The target is the toxin RelG.

Target sequence: MSYTVHILPRAQRQLAKLPAEVYPRVREALRALAEEPRPVGCRKLVGREGWRLRVGQYRVIYEIDDEQRLVTILDIGHRREVYRNSL

Starting nanobody (VHH), numbered sequentially along the chain: QVQLVESGGGLVQTGDSLRLSCAASGRTSSLNVMGWFRQAPGKERELVAAIIRSSGATYYADFAKGRFTISRDNAKNMLYLRMSSLKPEDTAVYYCAADSEVPLDYRASDFAYWGQGTQVTVSS

Folding the sequences together gives this model.
């Protein structure tokens, strides 16, 4: 794999709580970041470090470290909940 | 400290069905994922299926899709694998595994807790 995907504790809890019908699509989106950290549908966040990826009604907030080839997953949630945390 | 004990393995014929069970005991409330792995002689352990305990979300290896069903009973701390349309290439030791974190790639190295294994042998 080209990048290592590291999932922070908060995002781990969110991943475990995803509805069963949503989980497969989010999982594949996270796995795909290892091969292409800036896929179609990602956007750089305004006013802070990091990136946002849309997966249906869910959003993934993550950071990219190209030198270490590391993707860090910070937050996974429904679009309304993600924005509530001051994104 | 989690203990996993498999049961239900045995000798069956091609086309048969079999249900494996795994009883979990100890500090099971910290477990977020459980799964089944299998190991044929001379091969590495490979994922069969996994389930997230809270949501019931599942993941299946390609060879298991359509033939195997993973399920759990959180109240009884049980994990199940119903295998149908069994083939000789399904012959392996089947292991119950669990972890406190949901992994991304479901590699054997991502699971902290393991059972002793139960042999499944499928004759032609």
């Amino acid at each position: 794999m080209s990048y290592t995907v590291h999932i922070l504790p908060r995002a781990q809890r969110q991943l475990a709580k995803l509805p069963a019908e949503v989980y497969p699509r989010v999982r594949e989106a996270l796995r795909a970041l290892a091969e292409e950290p800036r896929p179609v549908g990602c956007r750089k966040l305004v006013g802070r470090e990091g990136w946002r990826l849309r997966v249906g009604q869910y959003r993934v907030i993550y950071e990219i470290d190209d030198e270490q080839r590391l993707v860090t997953i910070l937050d996974i949630g429904h679009r309304r909940e993600v924005y509530r945390n001051s994104l | 400290q989690v203990q996993l004990v498999e049961s239900g393995g045995g000798l069956v014929q091609t086309g048969d069905s079999l249900r494996l069970s795994c009883a979990a005991s100890g500090r099971t409330s910290s477990l977020n994922v459980m799964g089944w792995f299998r190991q044929a002689p001379g091969k590495e352990r490979e994922l069969v299926a996994a389930i997230i305990r809270s949501s019931g979300a599942t993941y299946y290896a390609d060879f298991a899709k359509g033939r195997f069903t993973i399920s759990r009973d959180n109240a009884k701390n049980m994990l199940y694998l119903r295998m149908s349309s069994l083939k000789p290439e399904d012959t392996a030791v089947y292991y119950c595994a669990a972890d406190s974190e949901v992994p991304l790639d479901y590699r054997a190295s991502d699971f902290a807790y393991w059972g002793q294994g139960t042999q499944v042998t499928v004759s032609s």

All complexes described here were modeled, and every binding outcome is a prediction drawn from them rather than a measurement.

The first round made the replacement L104I in the binder's CDR3. Leu104 lay against the target's Val5, Arg27, Leu30 and Arg31, and its backbone hydrogen-bonded to Arg27. Predicted binding was essentially unchanged, and the starting design remained the parent sequence. Ile104 kept all these contacts, while the binder's Tyr59 added a hydrogen bond to the target's Arg27. The two equally sized aliphatic side chains seemed to suit this largely nonpolar site equally well.

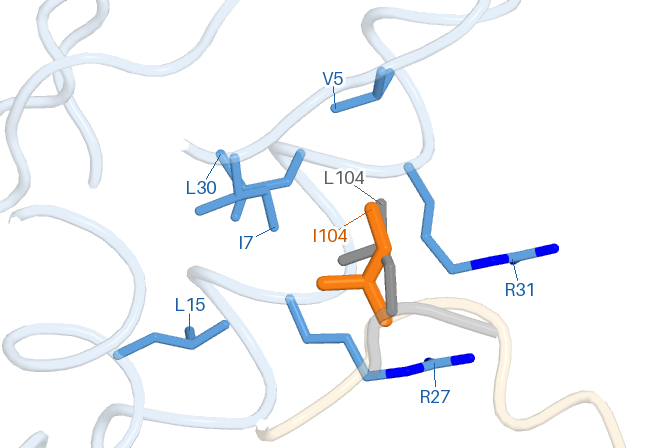
L104I among the target's Val5, Ile7, Leu15, Arg27, Leu30 and Arg31, with the old side chain gray, the new one orange and target residues blue. The close-ups each come from a single predicted structure, whose polar contacts are dashed; a bond that most other predictions lack is treated as absent in the text.

A57I enlarged a CDR2 residue that rested on the target's Ala20 and Tyr23. The variant underperformed in silico and was dropped. Ile57 touched the same partners, but the binder's Val102 lost contact with the target's Tyr23, while its Leu104 reached the target's Ile7. The added bulk may have shifted how the loops sat.

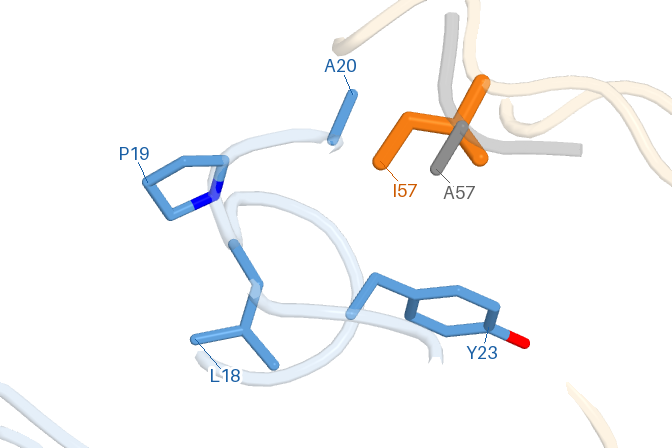
A57I beside the target's Leu18, Pro19, Ala20 and Tyr23.

Next, L104K put a charged side chain in place of the leucine that met the target's Val5, Arg27, Leu30 and Arg31. Computed binding went down sharply, and the parent sequence was retained. The model could not place this variant reliably. A lysine here would probably bury its positive charge among nonpolar groups and close to two arginines.

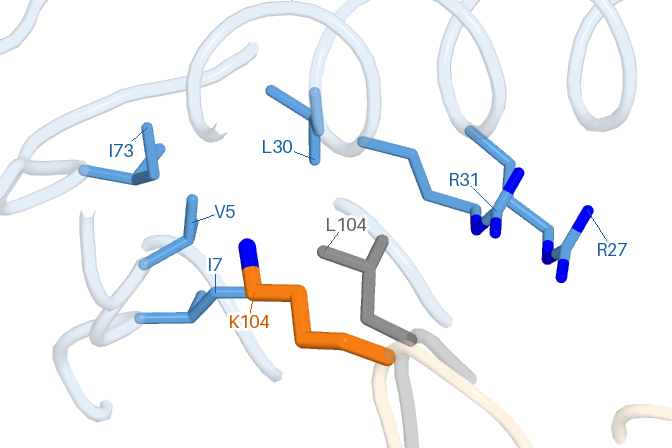
L104K laid onto the parent's pose, near the target's Val5, Ile7, Arg27, Leu30, Arg31 and Ile73.

Round four combined E101K, L104I and D105N in CDR3. Glu101 had only grazed the target's Gln12, Leu104 occupied the site around the target's Val5 and Leu30, and Asp105 formed a salt bridge with the target's Arg31. This variant was predicted to bind better and became the parent sequence. Lys101 lay along Gln12, Ile104 preserved the leucine's contacts, and Asn105 held Arg31 through a hydrogen bond instead. L104I alone had been neutral, which pointed toward the other replacements or the combination, but no single one could be credited.

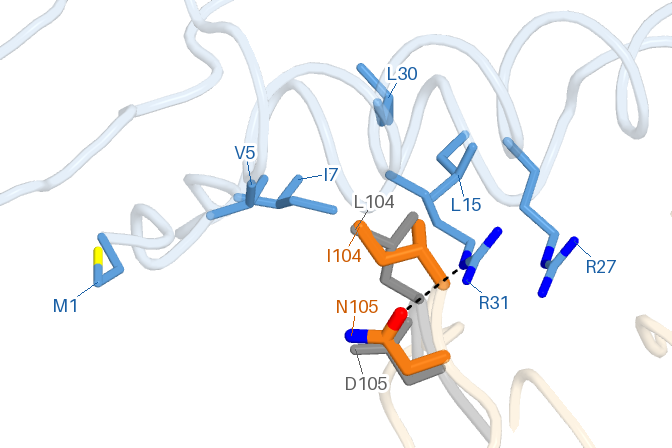
L104I and D105N with the target's Met1, Val5, Ile7, Leu15, Arg27, Leu30 and Arg31.

K101S then shortened the binder's lysine, which leaned on the target's Gln12. Predicted binding was weaker, so Lys101 stayed. Ser101 made only marginal contact with Gln12, although the binder's Ile104 picked up the target's Ile7. Lysine's long chain probably covered surface that serine could not reach, and its charge may also have mattered.

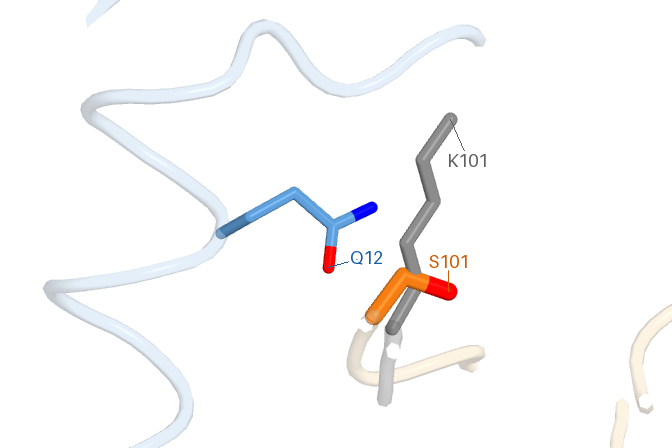
K101S next to the target's Gln12.

With A57V, the binder's alanine against the target's Ala20 and Tyr23 gained two methyl groups. The variant performed about as well as the parent in silico and was not adopted. Val57 kept both partners. Elsewhere the binder's Ser55 hydrogen-bonded to the backbone of the target's Ala16, and the target's Tyr23 gained a hydrogen bond from the binder's Pro103 backbone and contact with its Tyr106. Valine apparently fitted, but the extra contacts brought no net benefit.

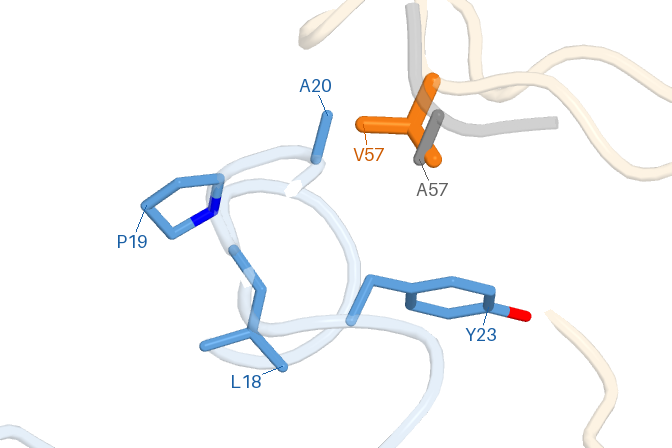
A57V alongside the target's Leu18, Pro19, Ala20 and Tyr23.

The replacement N105Q lengthened the binder side chain that hydrogen-bonded to the target's Arg31. Computed binding held level, and Asn105 was kept. Gln105 merely brushed the target's Arg27 and Arg31, suggesting that the hydrogen bond had contributed little.

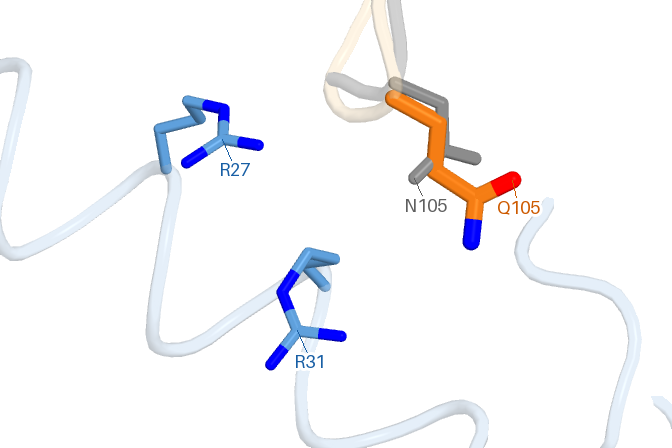
N105Q near the target's Arg27 and Arg31.

In CDR2, S54I removed a hydroxyl that hydrogen-bonded to the backbone of the target's Ala16. The resulting design was expected to be a stronger binder and took over as the parent sequence. Ile54 itself made just slight contact with Ala16. The backbone of the binder's Pro103 gained a hydrogen bond to the target's Tyr23, and the binder's Asn105 lost its bond to the target's Arg31. These contacts did not readily explain the gain.

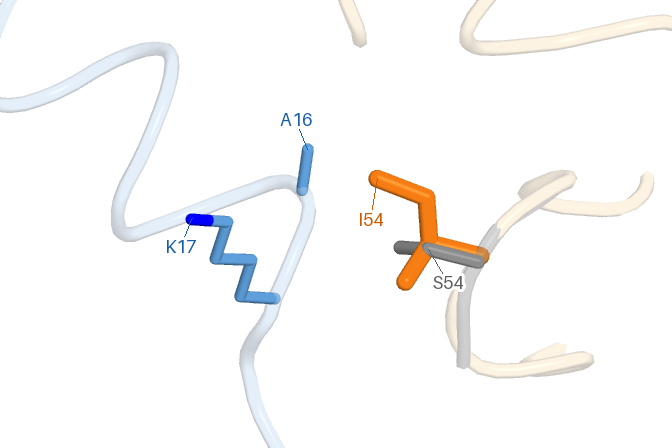
S54I by the target's Ala16 and Lys17.

Round nine tested A57L, again at the binder alanine facing the target's Ala20 and Tyr23. The variant was predicted to bind much worse and was discarded. Leu57 additionally reached the target's Pro24, the binder's Ile54 met the target's Lys17, and the binder's Asn105 regained its bond to the target's Arg31. With valine tolerated but isoleucine and leucine penalized, the likeliest reading was limited room, where a longer side chain touched more but fitted less well.

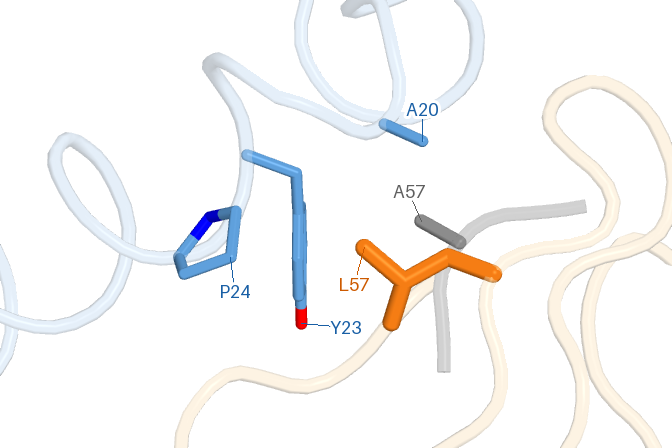
A57L with the target's Ala20, Tyr23 and Pro24.

I104T altered the CDR3 isoleucine seated among the target's Val5, Arg27, Leu30 and Arg31. Predicted binding was far weaker, and Ile104 was retained. No dependable binding arrangement emerged for the variant. Threonine is branched like isoleucine but smaller and polar, so it probably underfilled the site and brought a hydroxyl into greasy surroundings.

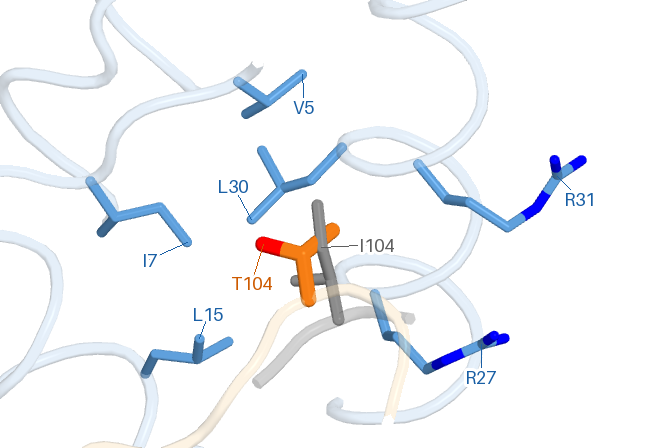
I104T laid onto the parent's pose, amid the target's Val5, Ile7, Leu15, Arg27, Leu30 and Arg31.

I104F offered the same site, around the target's Val5 and Leu30, an aromatic ring. It underperformed badly in silico, leaving the parent sequence in place. Phe104 contacted the target's Val5, Ile7, Leu30 and Arg31 and kept the backbone hydrogen bond to Arg27, but no longer lay against that arginine. The binder's Asn32 also lost touch with the target's Ala16. Hydrophobicity alone seemed insufficient, as the rigid ring was probably too large or the wrong shape.

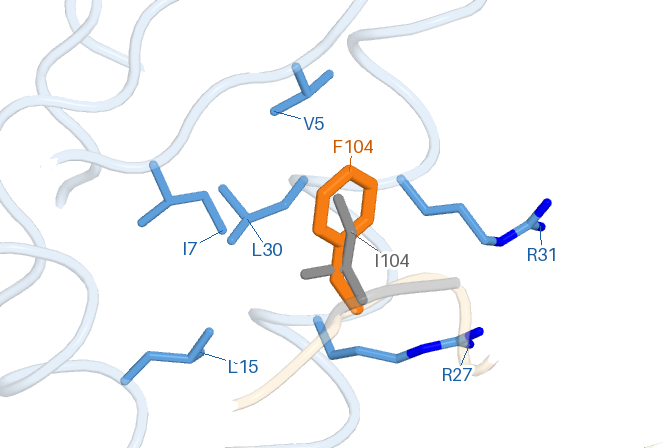
I104F among the target's Val5, Ile7, Leu15, Arg27, Leu30 and Arg31.

Y106D exchanged the CDR3 tyrosine, a hydrogen-bond partner of the target's Tyr23, for an acid. Computed binding went down, and the replacement was not kept. Asp106 formed a salt bridge with the target's Arg27, while the binder's Ile104 gained contact with the target's Ile7 and a backbone hydrogen bond to its Arg31. The new charge pair apparently could not make up for losing the ring and its bond to Tyr23.

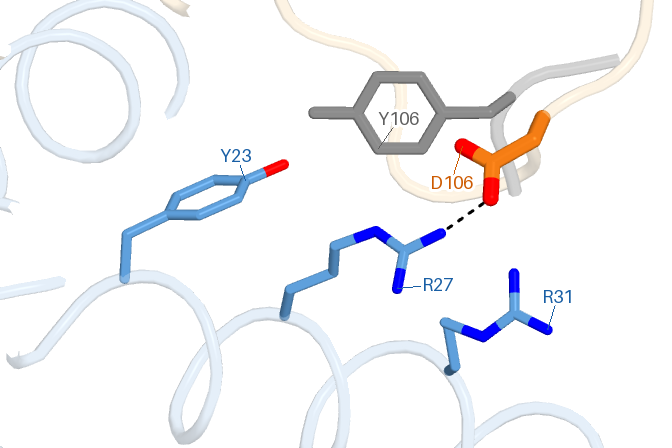
Y106D near the target's Tyr23, Arg27 and Arg31.

Y106I swapped that same binder tyrosine, bonded to the target's Tyr23, for an aliphatic residue. This design was expected to be a much weaker binder, so Tyr106 stayed. Ile106 rested against the target's Arg27, and the binder's Asn105 recovered its hydrogen bond to the target's Arg31. Neither aspartate nor isoleucine bonded to Tyr23, suggesting that tyrosine's reach and hydroxyl mattered. Aspartate's salt bridge may have softened its loss.

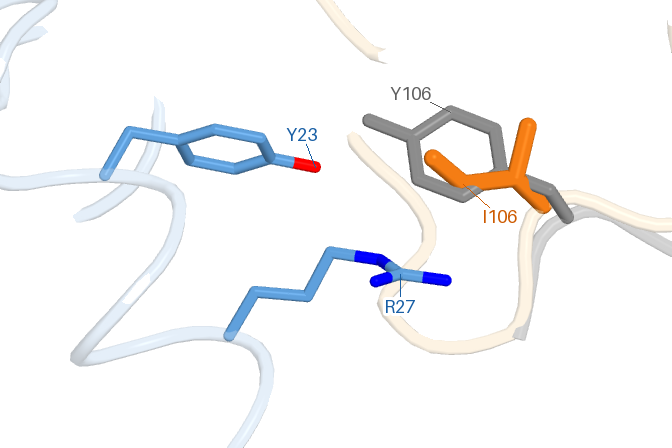
Y106I beside the target's Tyr23 and Arg27.

Round fourteen made I54E, A57L and V102L together. On the target, Ile54 had skimmed Ala16 and Ala57 had met Ala20 and Tyr23, while Val102 in CDR3 lay on Leu15, Ala16 and Tyr23 and hydrogen-bonded through its backbone to Gln12. Predicted binding fell steeply, and none of the replacements was carried forward. The modeled complex was too uncertain to assign contacts. A57L had been very costly alone and might have been enough, so the effects of the other two remained unknown.

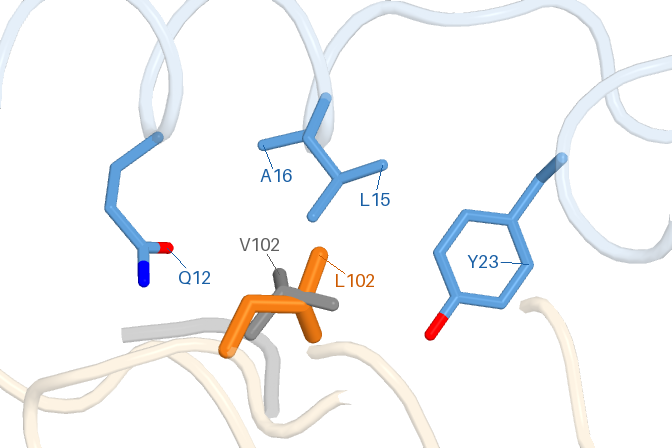
V102L with the target's Gln12, Leu15, Ala16 and Tyr23.

A57G, Y59G and Y106N trimmed three binder side chains at once. Ala57 had touched the target's Ala20 and Tyr23, Tyr59 in CDR2 had lain against and hydrogen-bonded to the target's Arg27, and Tyr106 had bonded to the target's Tyr23. The variant was predicted to bind far worse and was set aside. Gly57 and Asn106 made only faint contacts, Gly59 made no lasting ones, and the binder's Pro103 lost its bond to Tyr23. New hydrogen bonds, from the binder's Ser55 to the target's Leu18 backbone and from its Ile104 backbone and Asn105 to the target's Arg31, did not compensate. Lost coverage of the helix carrying Tyr23 and Arg27 was a plausible cause, though the blame could not be divided.

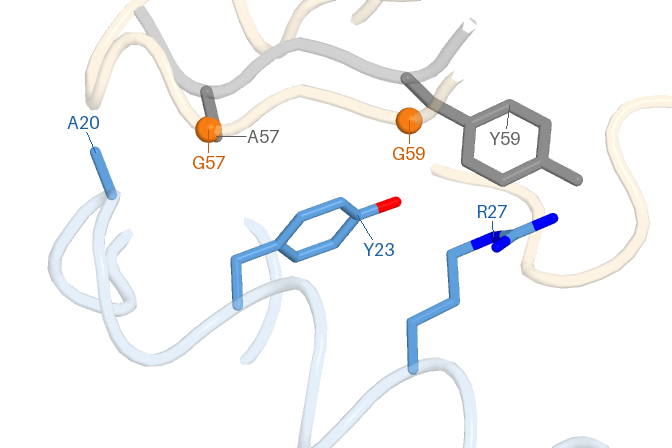
A57G and Y59G facing the target's Ala20, Tyr23 and Arg27.

V102I added one carbon to the binder's valine, which contacted the target's Leu15, Ala16 and Tyr23 and made a backbone hydrogen bond to Gln12. The variant outperformed the parent in silico and replaced it. Ile102 kept all these partners except Tyr23. The binder's Ile104 gained the target's Ile7 and stopped leaning on Arg27, though their backbone hydrogen bond survived. The binder's Asn32 and Pro103 lost their links to the target's Ala16 and Tyr23, respectively. Isoleucine may have filled the space by Leu15 and Ala16 more snugly, but the contacts alone did not account for the improvement.

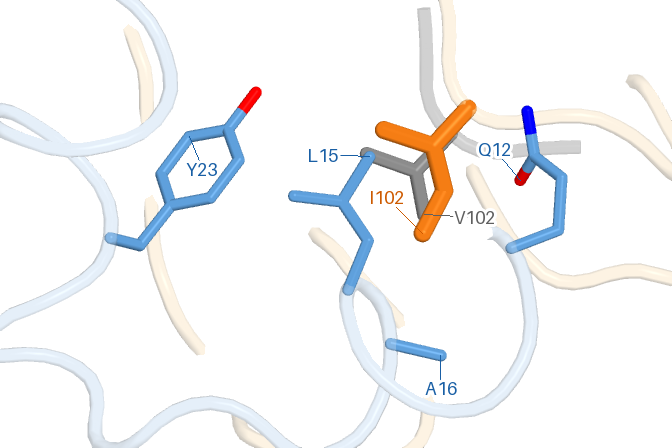
V102I against the target's Gln12, Leu15, Ala16 and Tyr23.

Y59M changed the CDR2 tyrosine that both lay against and hydrogen-bonded to the target's Arg27. Predicted binding was about the same, and Tyr59 was kept. Met59 gave up the hydrogen bond but touched the target's Tyr23 as well as Arg27, and the binder's Ile102 regained contact with Tyr23. Nonpolar coverage seemed able to stand in for the polar interaction.

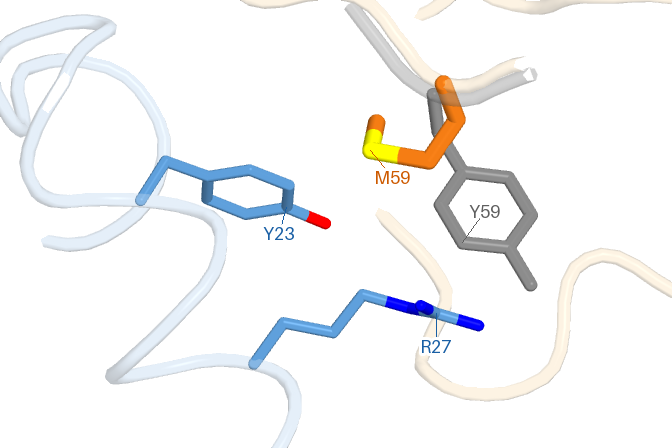
Y59M next to the target's Tyr23 and Arg27.

The best design overall came from round sixteen and carried S54I, E101K, V102I, L104I and D105N. It was expected to be a much stronger binder than the starting nanobody, and its interface was modeled with confidence.

Final sequence: QVQLVESGGGLVQTGDSLRLSCAASGRTSSLNVMGWFRQAPGKERELVAAIIRISGATYYADFAKGRFTISRDNAKNMLYLRMSSLKPEDTAVYYCAADSKIPINYRASDFAYWGQGTQVTVSS

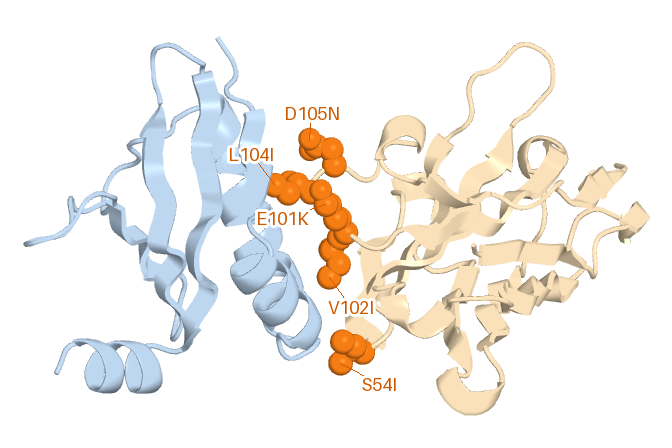
The whole final complex, with the target pale blue, the binder pale orange and the side chains that differ from the start shown as orange spheres.

Against RelG, the predictions favored a binder built around medium-sized aliphatic side chains in CDR3. Position 104 needed leucine or isoleucine to sit among the target's Val5, Ile7, Leu30 and Arg31, with its backbone bonded to Arg27. Isoleucine was preferred to valine at 102, over the target's Leu15 and Ala16. Lysine did better than serine at 101, beside the target's Gln12, and tyrosine was favored at 106, bonded to the target's Tyr23. Position 105 accepted either amide and did not need a bond to the target's Arg31.

In CDR2, the models kept the untested Ile52 on the target's Ala16 and Tyr23, and preferred isoleucine to serine at 54. They favored a small residue, alanine or valine, at 57, and accepted tyrosine or methionine at 59 to cover the target's Arg27. They argued against lysine, threonine or phenylalanine at 104, isoleucine or leucine at 57, and giving up the tyrosine at 106, even in exchange for a salt bridge.